# Substitutions in a nanobody against an Apple domain-containing protein

The target was an Apple domain-containing protein from Dreissena polymorpha.

Target sequence: MVSMFIRSGVLALLCMAHAATQEQFVFKHVIALSGFRCDASAKSVGVVRSKLMCAGACKRDVGCKAFFHDVTSGECFTYGTVPTSIAGCSVRHGAFFKKPG

Starting nanobody, numbered sequentially: QVQLQESGGGLVQPGGSLRLSCAASGRTFNLLFTGWFRQAPGKGREFVASIKWKDGSIDYTDSVKGRFTISRDNAKNTMYLQMNNLKPEDTATYYCARHSYVYSYGYPDAVFHWGQGTQVTVSS

Modelled complex:
Amino acid sequence: MVSMFIRSGVLALLCMAHAATQEQFVFKHVIALSGFRCDASAKSVGVVRSKLMCAGACKRDVGCKAFFHDVTSGECFTYGTVPTSIAGCSVRHGAFFKKPG
Amino acid sequence: QVQLQESGGGLVQPGGSLRLSCAASGRTFNLLFTGWFRQAPGKGREFVASIKWKDGSIDYTDSVKGRFTISRDNAKNTMYLQMNNLKPEDTATYYCARHSYVYSYGYPDAVFHWGQGTQVTVSS
């Protein structure tokens, strides 16, 4: 009885909660900013093993809106504002991601 | 593949003008923008100006606003940089570039195409 109810209602809640959680934590690839480490508002977090660890650093920082992971050096940069221009950005090998919205 | 060739660089006095050209041959699929970058000795390659492909919007780095004008002639597949009121700090190798993307394993990857560069020297 409780197991059947929990299974049915919990699956629906878990699916909706999972989708909402994924959307809140799913970073969007910003292809127009990929290949650029922008200096304005950049905060170096140090070297991390993966872009997922760099994403985690951005999640833990309440003010973080975006991150760049340098594929060559492994360095993780987080951003309090998403750059609107590549002015003041250095050309780097890596990918740029932002929070949804 | 696209190939980019810059021309129009040279030696000029402060206050002078130069016009750079970037002729492109071949095709660039999924073009995001075309633009100019420059590199002074011992420094990284810095953004100068760009034109976004889809809406034609133009952006400049602050130090060149009001002095440089980027333009393009799509019929000739050529982009230009008109540089007026040149200053010694504008001395650099100027590169034209195209920023595009390709799909690799279903995921978009950024691609840069660079020219060979043209030297601009502004000396008193």

All structures and binding outcomes here were computed, not measured.

## L32I/D59T/F112Y

In the starting binder, L32 in CDR1 rested against target I31, D59 in CDR2 hydrogen-bonded to target S85, and F112 in CDR3 lay over target G35 and F36. The L32I/D59T/F112Y form was predicted to perform worse than the running best. It had no reliable placement on the target, and with three contacting residues altered, none could be singled out.

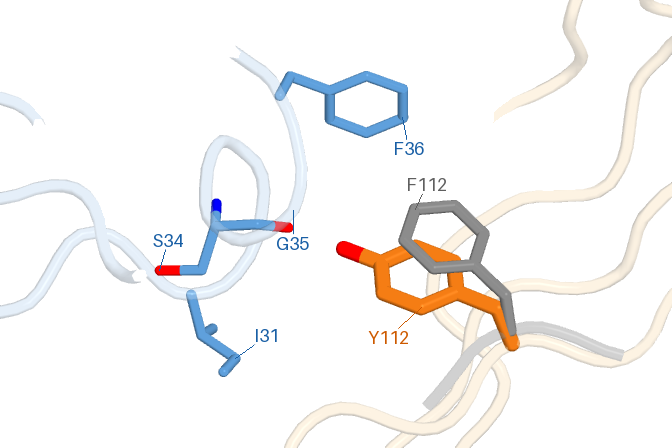
F112Y near target S34, G35 and F36, overlaid on the earlier pose, with the old side chain gray, the new one orange and target residues blue. Here and below, any dashes link polar atoms that lie close in one sampled model; some don't hold up in repeat predictions, and the text doesn't count them.

## D59Q/D109I/F112Y

This variant again replaced D59 and F112, along with CDR3's D109, which only grazed target I31. The binder bearing these substitutions underperformed the running best in the predictions. Its pose was uncertain. Both variants so far had disturbed the residues facing target S85 and F36, so either site might have been sensitive.

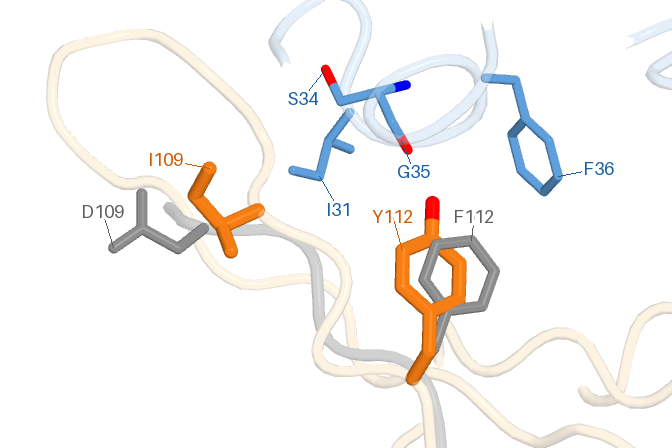
F112Y and D109I near target I31, G35 and F36, overlaid on the earlier pose.

## Y107I/P108V/F112E

Within CDR3, Y107 had no lasting target contact, P108 leaned on target I31, and F112 covered target G35 and F36. The variant was predicted to bind less avidly than the running best. No dependable pose emerged. A carboxylate is a poor substitute for a ring beside target F36, though losing the proline's rigidity could also have mattered.

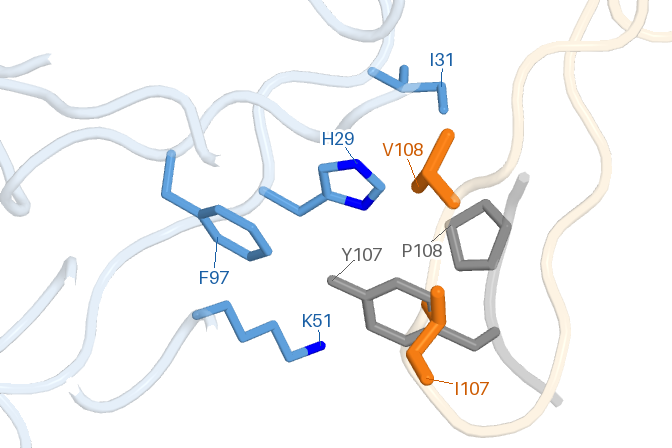
P108V and Y107I near target H29, I31 and K51, overlaid on the earlier pose.

## H99W/Y107E/D109T

Binder H99 touched target A32 and hydrogen-bonded to the backbone of target S34, while Y107 and D109 contributed little contact. Together, these substitutions tended to improve predicted binding, and the variant became the running best.

The pose shifted. E107 met target H29 and formed a salt bridge with K51, a helical target residue. W99 only brushed target F36 and I86, and T109 skimmed target H93. New hydrogen bonds ran from binder Y101 to the target's A32 backbone, from framework T61 to its G88 backbone, and between the backbones of framework F47 and target C89. Binder L32 let go of target I31, and binder F33 of target F36 and I86. The charge pair was an attractive explanation, but no substitution's share could be separated from the wider rearrangement.

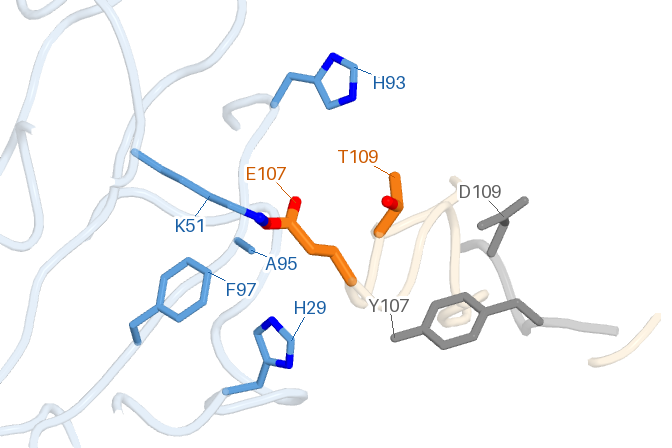
Y107E and D109T near target H29, K51 and H93, with the old binder overlaid on the new pose.

## Y101M/P108A/A110S

Binder Y101 now lay against target I31, A32 and S34, P108 against target H29, I31 and S34, and A110 just reached target S34 and G35. With these substitutions, the modelled binder appeared to bind much less tightly. It could not be placed with confidence, plausibly because both rings fitted around target I31 were gone.

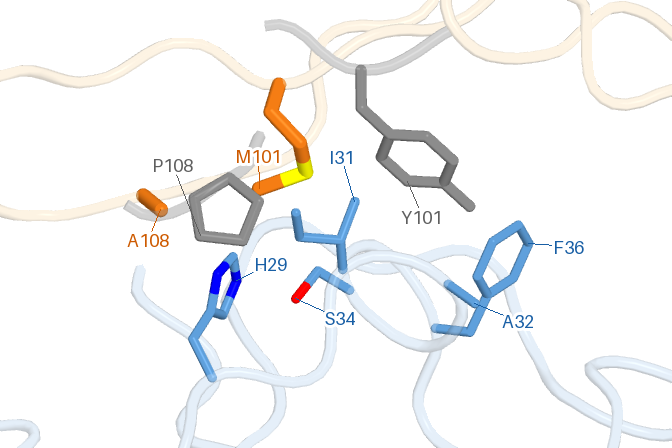
Y101M and P108A beside target H29, I31, A32 and S34.

## Y105G

Y105 sat in CDR3 without consistently touching the target. The Y105G form was predicted to perform on a par with the running best and was not kept. Glycine made no regular contact either, suggesting that this ring was dispensable.

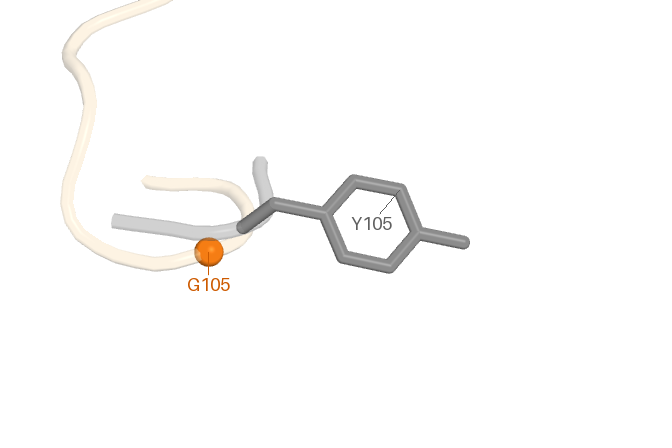
Y105G, with no target residue close enough to be drawn.

## G106K/P108N/F112D

Binder G106 grazed target H29, P108 nestled against target H29, I31 and S34, and F112, since the shift, bridged the target strand residues F36 and V91. The binder bearing these substitutions fell far short of the running best in the predictions. Its position was unresolved. Putting polar groups against two largely nonpolar patches was a likely cost.

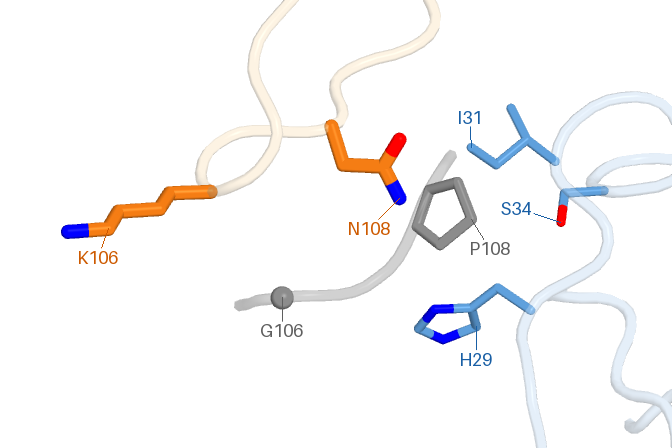
P108N and G106K near target H29, I31 and S34, overlaid on the earlier pose.

## E107N/A110Y/F112R

Here the binder residues replaced were E107, paired with target K51; A110, lightly touching target S34 and G35; and F112, covering target F36 and V91. The variant was expected to bind far less avidly than the running best. No convincing complex formed. Losing the charge pair, adding bulk at 110 and placing a charge against hydrophobic residues could each have contributed.

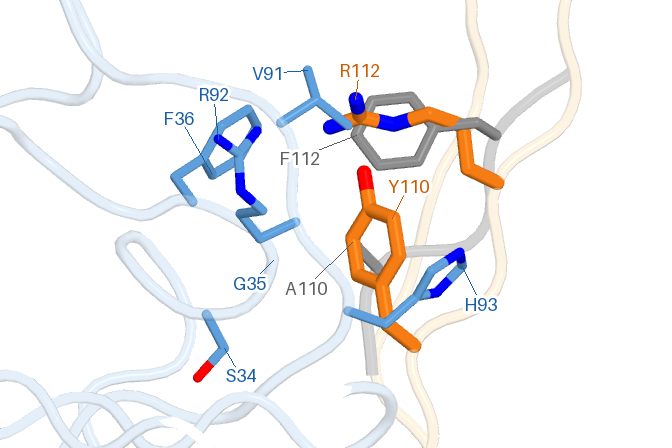
A110Y and F112R beside target S34, G35, F36 and V91.

## Y101S

Binder Y101 spanned target I31, A32 and S34 and hydrogen-bonded to the A32 backbone. Serine here tended to worsen predicted binding. The pose became unreliable with this substitution alone. Serine retains a hydroxyl but has neither tyrosine's reach nor its broad face, so the position probably needed a large ring.

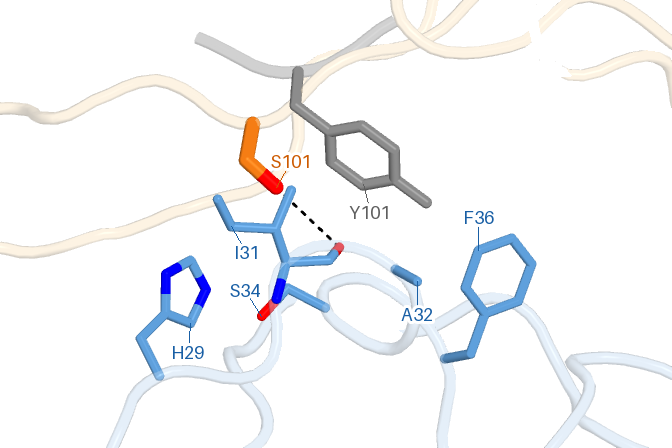
Y101S beside target I31, A32 and S34.

## Y103F

In CDR3, Y103 rested on the target's helical I31. With Y103F, the modelled binder appeared to bind more tightly, and it became the running best. F103 kept the same contact. Removing the hydroxyl may have suited this aliphatic neighbor, though the contacts themselves did not explain the gain.

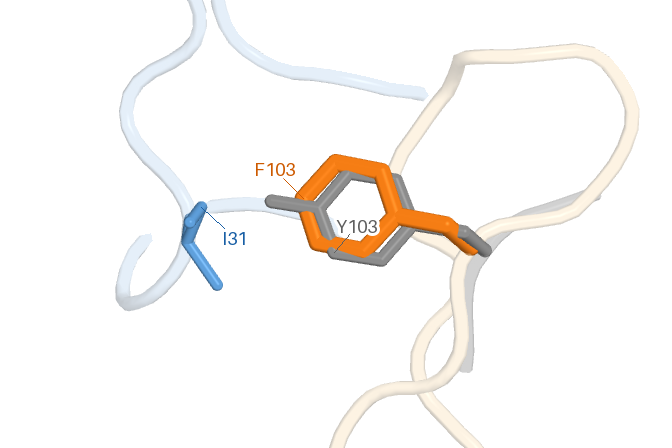
Y103F beside target I31.

## F112Y

Binder F112 still lay across target F36 and V91. The F112Y form was predicted to perform far worse than the running best. One added hydroxyl was enough to leave the pose in doubt, suggesting a snug hydrophobic site with no room or partner for a polar group. That reading also fitted every earlier variant with tyrosine or a charged residue here.

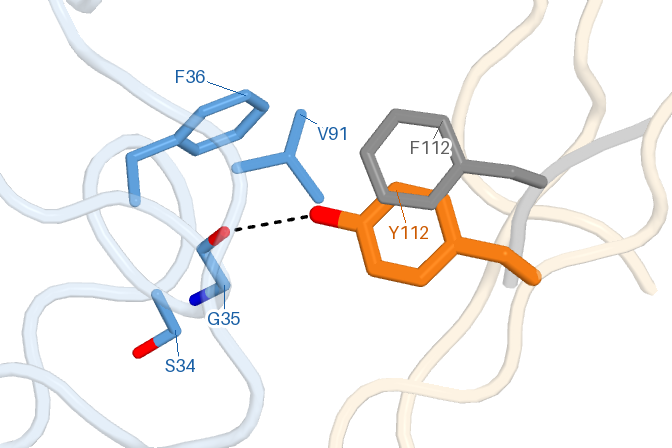
F112Y beside target G35, F36 and V91.

## F103L/G106Q/E107Y

Binder F103 touched target I31, G106 skimmed target H29, and E107 held the salt bridge to target K51. The binder bearing these substitutions underperformed the running best in the predictions. L103 still met target I31, and Q106 made a hydrogen bond to target K51 through its backbone. Y107 lay against target K51, V71 and A95 and hydrogen-bonded to target H69. These additions apparently did not make up for the lost salt bridge, the smaller side chain at 103 or the loss of glycine's flexibility.

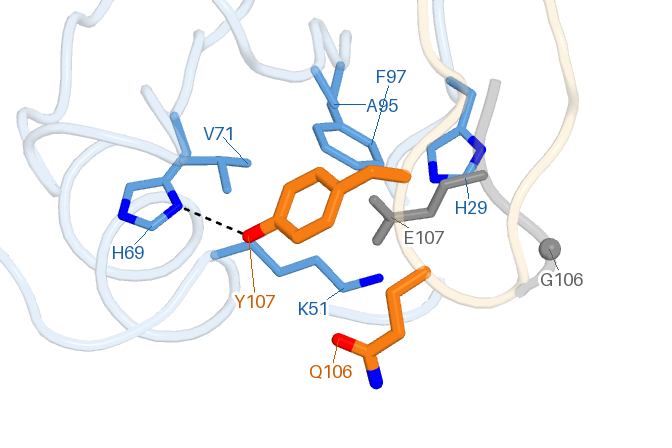
E107Y and G106Q near target H29, K51, H69, V71 and A95.

## Y101F/F103R/P108L

Binder Y101, F103 and P108 all converged on target I31, with Y101 also bonded to the target's A32 backbone. The variant was predicted to bind far less avidly than the running best. It had no trustworthy pose. Phenylalanine cannot form a side-chain hydrogen bond like tyrosine's, but a charge beside target I31 or the missing proline could equally have been responsible.

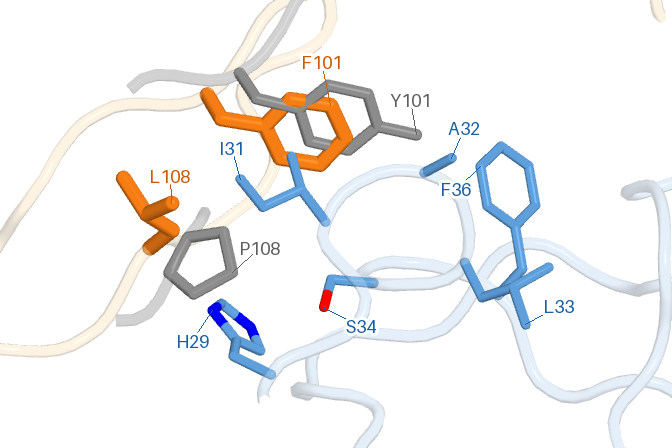
Y101F and P108L beside target H29, I31, A32 and S34.

## Y101R/E107H/P108L

Binder Y101 and P108 shared target I31 and S34, while E107 paired with target K51. Replacing them together tended to worsen predicted binding sharply. The binder's placement was again uncertain, perhaps because CDR3 had lost both its fit around target I31 and its negative charge opposite K51.

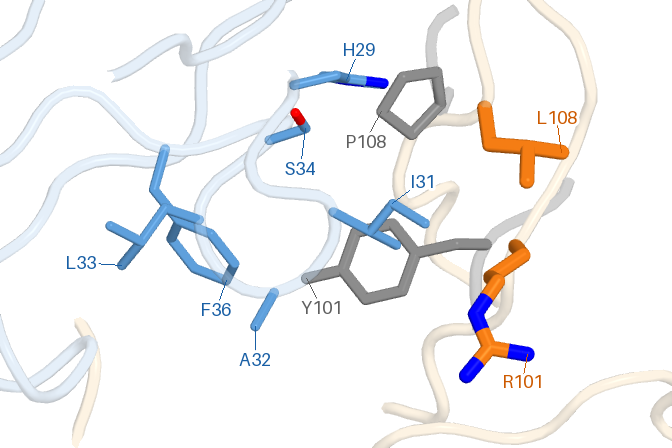
Y101R and P108L beside target H29, I31, A32 and S34.

## F29S

Binder F29, in CDR1, had no persistent target contact. With F29S, the modelled binder appeared to bind less tightly. Serine had none either, so contacts offered no explanation. The phenylalanine may have supported the loop's conformation.

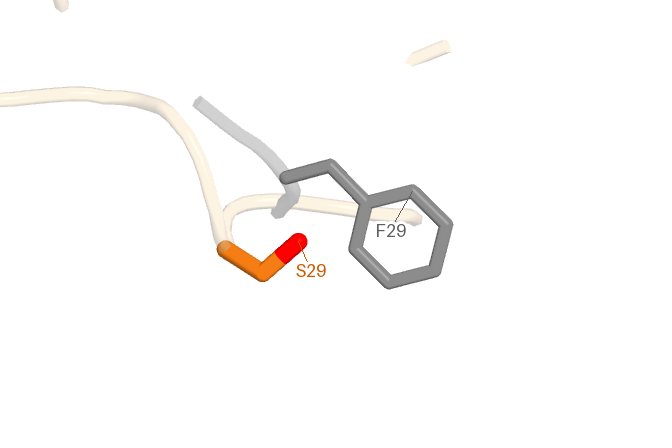
F29S, with no target residue close enough to be drawn.

## Y101W/S104R/Y105G

Binder Y101 covered target I31, A32 and S34 and bonded to the A32 backbone, whereas S104 and Y105 made no sustained contact. The Y101W/S104R/Y105G form was predicted to perform far better than the running best and replaced it.

W101 covered the same target residues but hydrogen-bonded to the backbones of I31 and S34 instead. R104 and G105 stayed free of regular contacts. The broad indole, with its hydrogen-bond donor, was the likeliest source of the gain, especially as Y105G had earlier been neutral. It was never tested alone, however, so R104 or a change in loop shape might have helped.

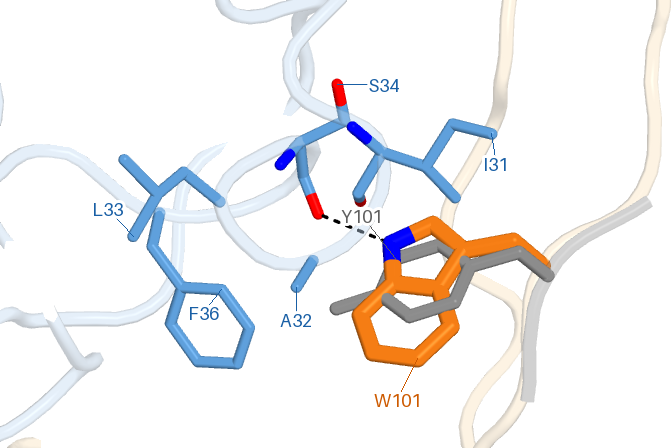
Y101W beside target I31, A32 and S34.

## The final design and the target's preferences

The best design overall carried H99W/Y101W/Y103F/S104R/Y105G/Y107E/D109T. It had a confidently modelled interface and was predicted to bind far better than the starting nanobody.

Final sequence: QVQLQESGGGLVQPGGSLRLSCAASGRTFNLLFTGWFRQAPGKGREFVASIKWKDGSIDYTDSVKGRFTISRDNAKNTMYLQMNNLKPEDTATYYCARWSWVFRGGEPTAVFHWGQGTQVTVSS

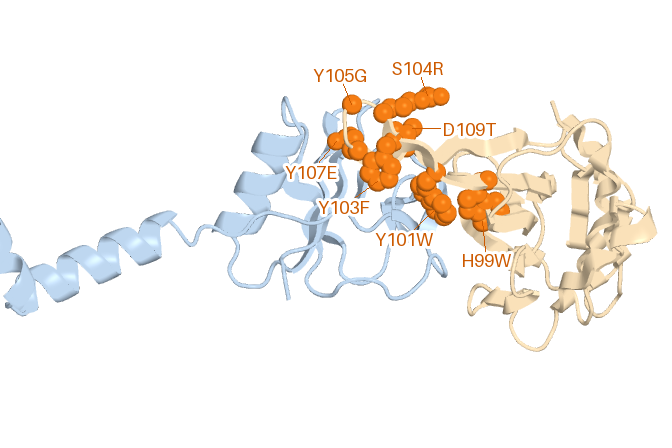
The final complex, with the target pale blue, the binder pale orange and the side chains that differ from the start as orange spheres.

The predictions favored rings gathered around target I31: a large aromatic capable of hydrogen bonding at binder 101, and phenylalanine over tyrosine at 103. Proline at 108 and glutamate at 107, opposite target K51, also appeared worth keeping, although each was only replaced in combination.

Target F36 and V91 favored an unadorned phenylalanine at binder 112, accompanied by framework F37 and, on V91, W114. The target's stretch from S85 to V91 also accepted nonpolar contact from binder F47 and hydrogen bonds from binder R45, F47, D59 and T61, none of which was tested individually.

The predictions argued against a hydroxyl or charge at binder 112, a small side chain at 101, and serine at 29, even though that position made no steady contact with the target.